# Nanobody variants against a bacterial ATP-grasp domain-containing protein

The target is a bacterial ATP-grasp domain-containing protein: MPTLILTPRFTEDAQALWRAANRLGWDVERLRSWQVLDELRSIADPVLYLEGLFGQTLAAEFGLRLLEPPLDWLPNLPREFRKRWGSLSTLEACRELVEPAFIKPPNDKSFPARVYTGAELPLEYDNDTPVLVAEVVAWEKEFRCFVLDRQIRAISVYLRNGELQRDRDFAAADAELAEVESFVDLVLADTRIELPRTAVLDVGVICDRGWAVVEQNAAWGAGLYGCDPVRVLEVLKYAAVQI

The starting nanobody, numbered sequentially along its chain: QVQLQESGGGLVQAGGSLRLSCAASGRTISKYTMGWYRQAPGKEREFVATISSDGITYYADSVKGRFTISRDNAKNTVYLQMNSLKPEDTAVYYCAATLIPLYEDTAGIPPLWSYWGQGTQVTVSS

In silico complex, binder last:
Amino acid sequence: MPTLILTPRFTEDAQALWRAANRLGWDVERLRSWQVLDELRSIADPVLYLEGLFGQTLAAEFGLRLLEPPLDWLPNLPREFRKRWGSLSTLEACRELVEPAFIKPPNDKSFPARVYTGAELPLEYDNDTPVLVAEVVAWEKEFRCFVLDRQIRAISVYLRNGELQRDRDFAAADAELAEVESFVDLVLADTRIELPRTAVLDVGVICDRGWAVVEQNAAWGAGLYGCDPVRVLEVLKYAAVQI
Amino acid sequence: QVQLQESGGGLVQAGGSLRLSCAASGRTISKYTMGWYRQAPGKEREFVATISSDGITYYADSVKGRFTISRDNAKNTVYLQMNSLKPEDTAVYYCAATLIPLYEDTAGIPPLWSYWGQGTQVTVSS
């Protein structure tokens, strides 16, 4: 029987997953601190929903390693799915930029993903810190897709014209969701594209360019938006592997 | 910071040859991708050639076979050897440098450049 492991923080996503786990008859354990007590290490089937830079350290306490995308996954996508240039670079290289570019940490949230010039980049990180740098583009809409074994398991819109869709309950028409599914199925069918067993694919429409991949995120730390939490738990069961 | 200074431009007859130099100062260029661009009057700046830090070169189709980019890291200098010059090659030639790596779908052209030289004029008479 699975046991959902949550961090000490109370978030809407954690609460949604907690309620869904209860509906499935799973046990739920919320950590009291960022330290794992000995009795929790004996849990036979832990399913982790973790946050931030400490995720791998916490997973190791359960004998697990979290699945993550390669740092250069987005730049190595075929151009027809990316529809913009992108590169894996370093803070040193990007700090020399005078023109704006979209810059983000590849796999974490150590600093905000947004448009920067070199002078705007944070100073507290090392020069060799990896970053993704990409063309500045305008997105009409963006959708989050939870994927297990190269199959879509849950979908939600999260942005329209830069606006988070929470006040609209992340609503999307069935025809629009079918368009998202059609595009993501093309990505998932392409054997040039490597994916871990679980992934979150964010996809959207670039103004005047059509459907493209926004990014890949690790499933164990991804926000749900309007995705069905029961379907998300199905994916999270496989988001970590034994060490 | 890197400062780039081009030299070696001038007037040359069609069919002739010219060698441009780009001397860098402030930092060694051994880790940089270096490039040449050109801009004719009334036209947008266009790509000519790049050379990666490990010596891999790429050329615009219009100059391929006639122009050669090279680097001498000991002299902190990049060169553009221009042979079989045509009046269409008339332009101001700019040197550029970046640490942003090349990737396969950029056709050898870095998407962003951090430093530019002030340019050197090349005029090819018919």

Every structure here, and every call on whether a change helps, hurts or preserves binding, is computed rather than measured.

## CDR1 and CDR3 around the target's Glu96 helix

The first candidate changes serine 114 to tyrosine in CDR3. Seemingly, its predicted affinity is lower than that of the starting design, which remains the running best. The binder's Ser114 rests against Glu96 on a target helix, and with tyrosine there is no reliably modelled complex. A plausible reading is that a spot suited to a small side chain has little room for an aromatic ring.

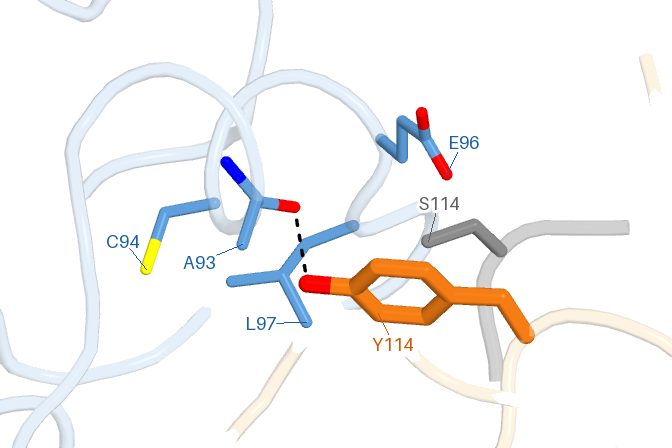
Serine 114 to tyrosine, with the old side chain in gray, the new one in orange, and target residues including Ala93, Glu96 and Leu97 in blue. Throughout, dashed lines are the polar contacts of just the one model drawn; the text goes by what most predictions agree on, which may be fewer bonds.

Now, when it comes to arginine 27 to tyrosine, tyrosine 32 to serine and isoleucine 100 to serine together, predicted binding gets worse. In CDR1 of the running best, Arg27 forms salt bridges with the target's Glu92 and Glu96, and Tyr32 hydrogen-bonds to Glu96. In CDR3, Ile100 sits against the target's Ala93 and Leu97. The candidate, whose placement is uncertain, gives up charge, reach and hydrophobic surface at once, so no single change can take the blame.

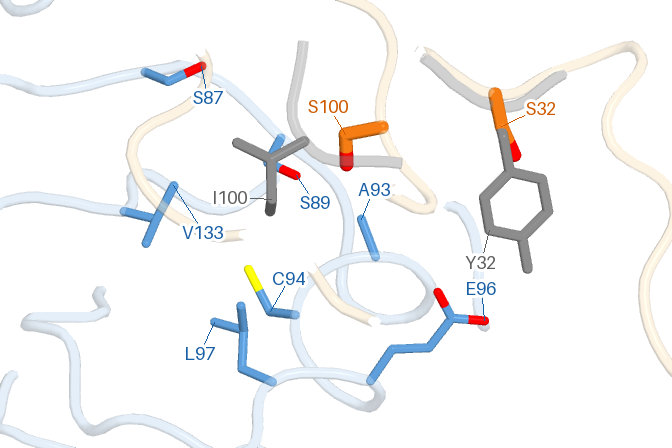
Isoleucine 100 to serine and tyrosine 32 to serine, overlaid on the earlier design's pose near target residues Ala93, Glu96 and Leu97.

Here's what arginine 27 to glutamate does on its own: it lowers predicted affinity. No dependable pose emerges, but the chemistry suggests a reason. The positive partner of the target's Glu92 and Glu96 becomes negative, probably turning attraction into repulsion.

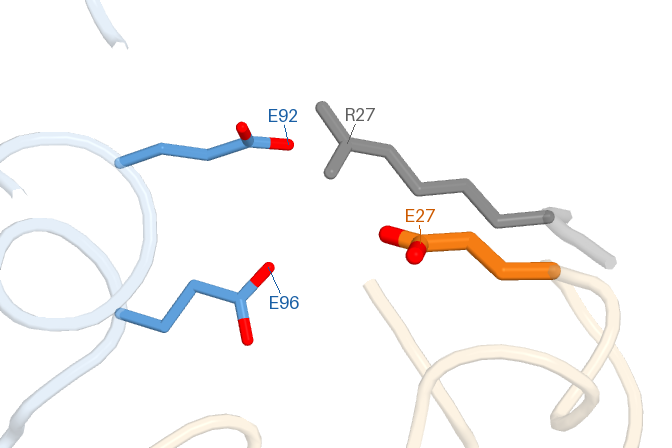
Arginine 27 to glutamate, with the target's Glu92 and Glu96.

Of the two, the running best and a candidate changing isoleucine 100 to valine, the better predicted binder is the running best. Valine keeps the branched, hydrophobic character but is one carbon smaller. Its contacts cannot be assigned with confidence, though it may fill the space beside the target's Ala93 and Leu97 less completely.

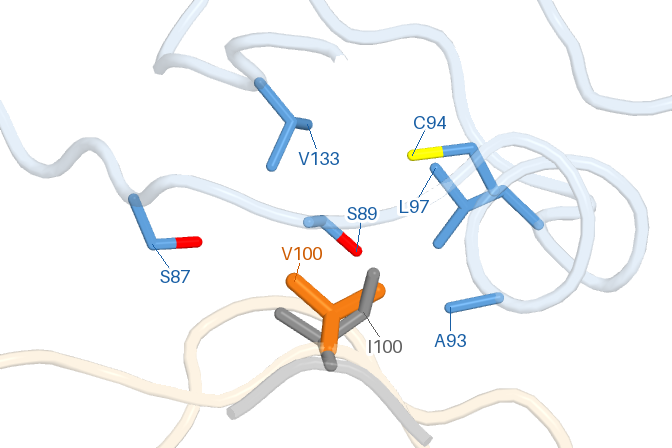
Isoleucine 100 to valine, with target residues including Ala93, Leu97 and Val133.

## CDR3 across the target's Trp85 and flanking helices

Bearing the change of proline 110 to leucine, the binder is predicted to bind more strongly, and this candidate becomes the running best. Neither residue makes a lasting contact with the target, but the surrounding loop adjusts. The binder's Pro101 gains a backbone hydrogen bond to the target's Ser87, and Ile109 meets the target's Trp85. The binder's Pro111 trades Trp85 for the target's Glu99, while Leu112 leaves the target's Leu97. Removing proline's backbone constraint may let CDR3 settle more comfortably.

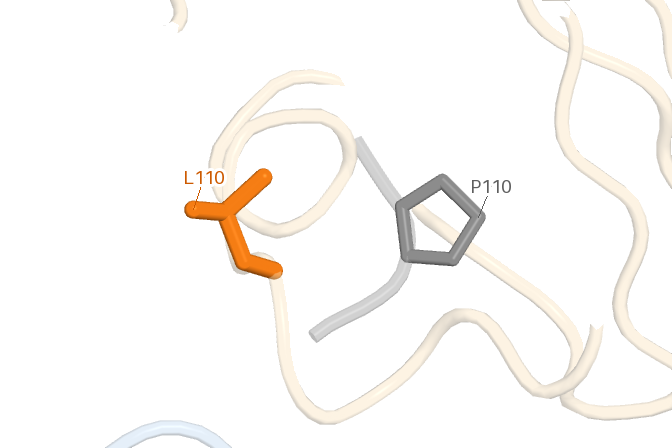
Proline 110 to leucine, with the old binder overlaid on the new pose and no target residue near enough to draw.

With leucine 99 to tryptophan, predicted affinity appears far lower than that of the running best. The binder's Leu99 lies along the target helix, touching Glu92, Ala93 and Glu96. The candidate has no trustworthy pose, and the bulky indole is probably a poor fit for that surface.

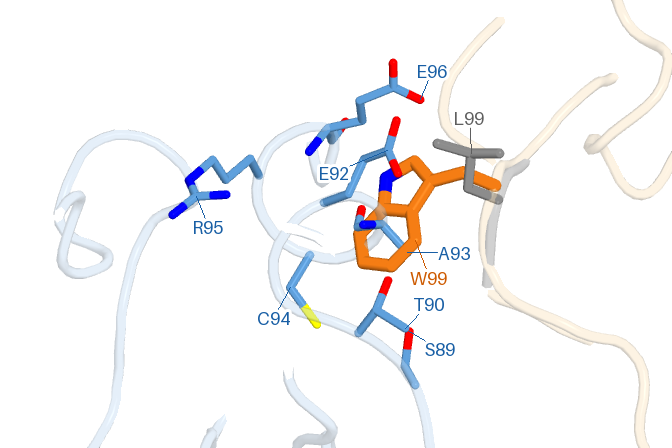
Leucine 99 to tryptophan, overlaid on the earlier design's pose beside target residues including Glu92, Ala93 and Glu96.

When it comes to combining leucine 99 to lysine, aspartate 105 to glutamine and proline 111 to histidine, modelled binding gets much worse. A charged side chain replaces the leucine on the helix, a neutral amide replaces the acid paired with the target's Arg82, and a polar ring replaces the proline against the target's Glu99. Any of these could hurt, and the complex is too uncertain to show what takes the place of those contacts.

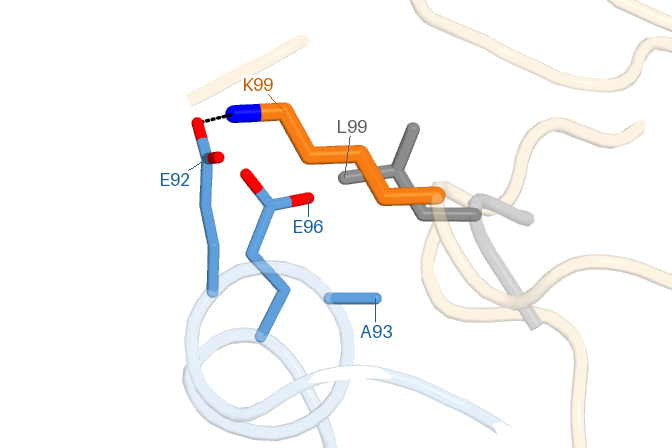
Leucine 99 to lysine, with the target's Glu92, Ala93 and Glu96.

Here's what aspartate 105 to glutamate, isoleucine 109 to valine and proline 111 to valine do together: they raise predicted affinity, and all three carry forward. Where Asp105 pairs only with the target's Arg82, the longer Glu105 also lies against Arg79 and forms a salt bridge with it. The binder's Val109 keeps the contact with the target's Trp85, and Val111 touches Trp85 as well as Glu99. Better charge pairing and fuller cover of the tryptophan are both reasonable explanations, but this candidate cannot separate them.

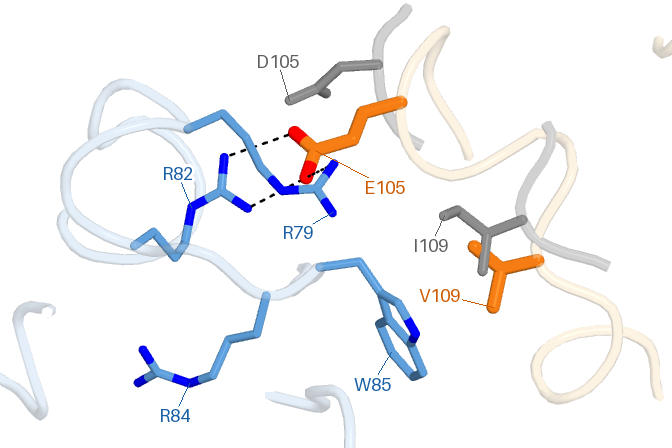
Aspartate 105 to glutamate and isoleucine 109 to valine, with the target's Arg79, Arg82, Arg84 and Trp85.

Between the running best and a candidate changing leucine 112 to isoleucine, the prediction favors the running best by a wide margin. Ile112 keeps leucine's contact with the target's Trp85 and adds Leu97. The binder's Ile100 also picks up the target's Val133, and Tyr103 picks up the target's Asp72 and Pro75. However, Glu105 loses its salt bridge to Arg79, Val109 comes off Trp85, and Val111 comes off Glu99. Branching nearer the backbone may shift CDR3 so that it trades valuable contacts for less useful ones.

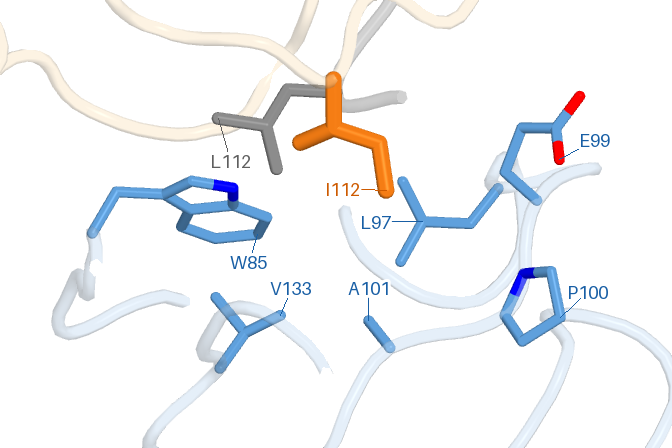
Leucine 112 to isoleucine, with target residues including Trp85, Leu97, Glu99 and Val133.

## The binder's tyrosines facing Glu96 and Gly86

Carrying tyrosine 32 to asparagine, the binder is expected to bind far less strongly. Tyr32 reaches from CDR1 to hydrogen-bond with the target's Glu96. Asparagine can donate a hydrogen bond too, but it is probably too short to span the gap, although there is no reliable pose to confirm this.

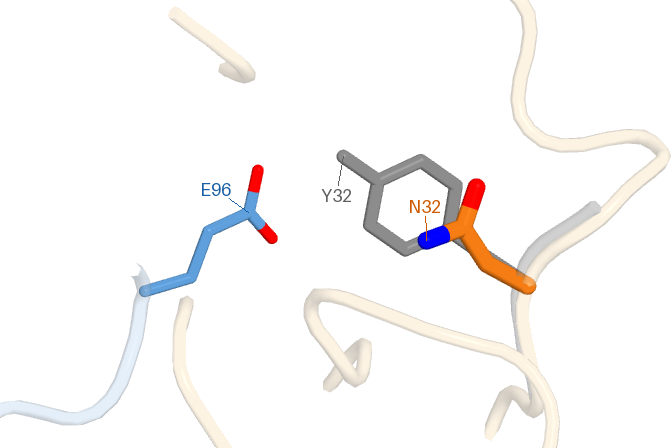
Tyrosine 32 to asparagine, overlaid on the earlier design's pose with the target's Glu96.

Seemingly, tyrosine 115 to phenylalanine leaves predicted affinity about the same, and the running best keeps its tyrosine. This CDR3 residue both lies against the target's Glu96 and hydrogen-bonds to it. Phenylalanine retains only the packing, which suggests that this particular hydroxyl adds little.

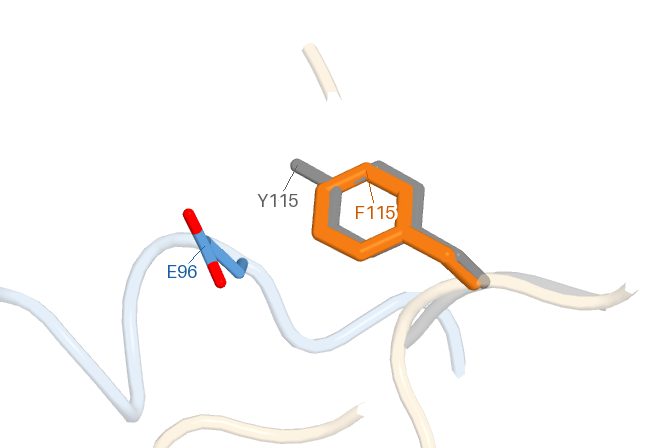
Tyrosine 115 to phenylalanine, with the target's Glu96.

Now, with tyrosine 103 to isoleucine in CDR3, computed binding gets better, making this the running best. Tyr103 hydrogen-bonds to the backbone of Gly86 on a target strand, whereas Ile103 has no consistent partner on the target. The contacts do not explain the gain.

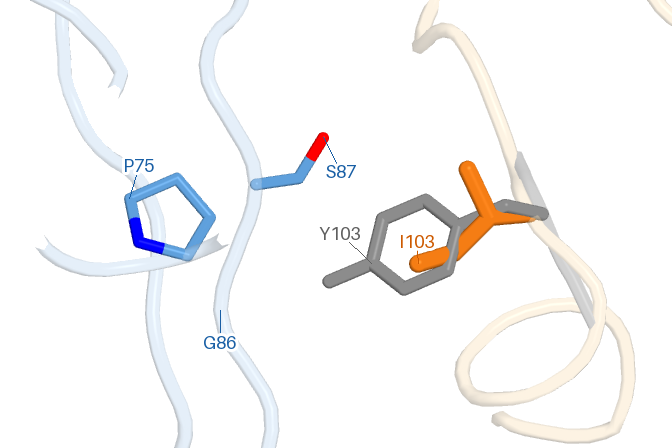
Tyrosine 103 to isoleucine, with the target's Pro75, Gly86 and Ser87.

## CDR1 and the length of CDR3

Here's what tyrosine 32 to histidine, glutamate 105 to aspartate and valine 111 to leucine do as a set: they sharply lower predicted affinity. His32 loses the tyrosine's hydrogen bond and packing with the target's Glu96. Asp105 keeps the salt bridges to the target's Arg79 and Arg82 but no longer packs against Arg79, while Leu111 touches the target's Trp85 and Glu99 just as valine does. Trouble at position 32 would agree with the asparagine result, but the other changes may contribute.

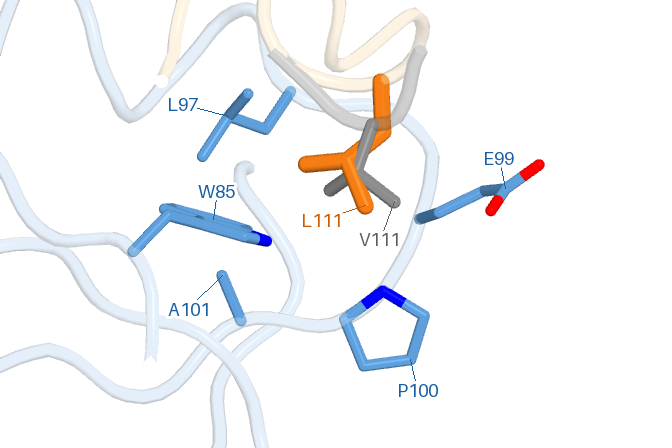
Valine 111 to leucine, with target residues including Trp85, Leu97 and Glu99.

Of the running best and a candidate changing leucine 99 to glycine, the running best is by far the stronger predicted binder. Glycine offers no side chain to the target's Glu92, Ala93 and Glu96, may loosen the backbone, and yields no convincing complex. Taken with the tryptophan result, this suggests that the helix suits a medium-sized hydrophobic residue.

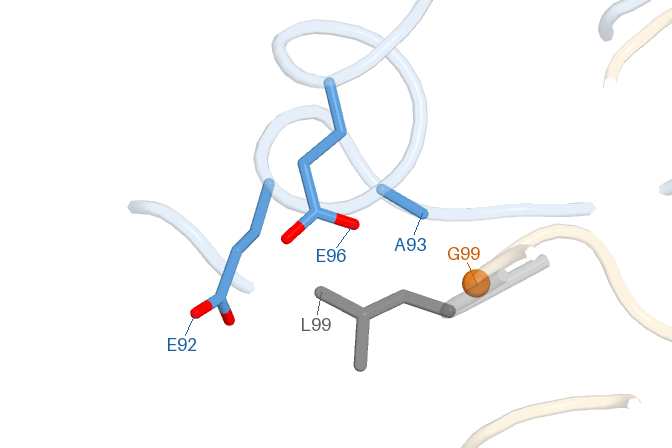
Leucine 99 to glycine, with the target's Glu92, Ala93 and Glu96.

Bearing isoleucine 103 to threonine, the binder is predicted to bind more strongly, and the change is kept. Neither residue holds a persistent contact with the target, so the interface offers no direct explanation. Across tyrosine, isoleucine and threonine, smaller side chains fare better here, perhaps because the loop accommodates them more easily.

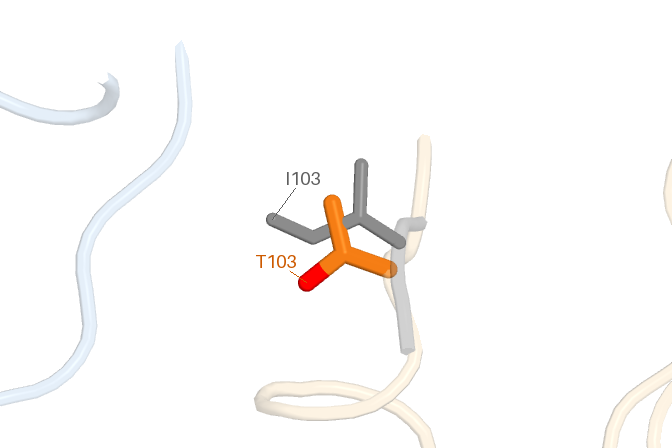
Isoleucine 103 to threonine, with no target residue near enough to draw.

## The whole interface

That last candidate is the best overall: QVQLQESGGGLVQAGGSLRLSCAASGRTISKYTMGWYRQAPGKEREFVATISSDGITYYADSVKGRFTISRDNAKNTVYLQMNSLKPEDTAVYYCAATLIPLTEETAGVLVLWSYWGQGTQVTVSS

It differs from the start by tyrosine 103 to threonine, aspartate 105 to glutamate, isoleucine 109 to valine, proline 110 to leucine and proline 111 to valine. Its predicted binding is far better than the starting design's, and its interface is modelled with confidence.

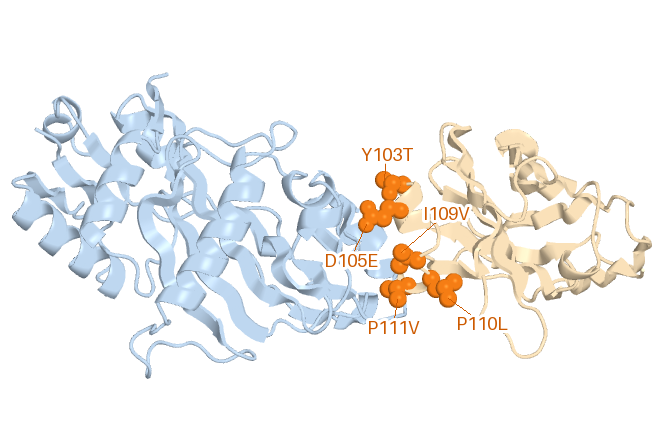
The whole final complex, with the target in pale blue, the binder in pale orange, and side chains that differ from the start as orange spheres.

At the target's acidic helix, the predictions favor a binder that surrounds Glu96 with a positive Arg27, a long hydrogen-bond donor in Tyr32, a small Ser114 and an aromatic ring at 115, where tyrosine and phenylalanine serve about equally. They also favor Leu99 against that helix and Ile100 against the target's Ala93 and Leu97, with the binder's Pro101 meeting the strand at Ser87 and Ser89.

Further along CDR3, the favored combination pairs an acidic Glu105 with the target's Arg79 and Arg82, and gathers the aliphatic Val109, Val111 and Leu112 around the target's Trp85. Positions without direct contacts matter too, with leucine preferred over proline at 110 and a compact threonine at 103.

The predictions argue against a negative charge at 27, shorter side chains at 32 or 100, bulk at 114, and either extreme of size at 99. Even conservative changes deserve care, since isoleucine in place of Leu112 carries a large predicted cost.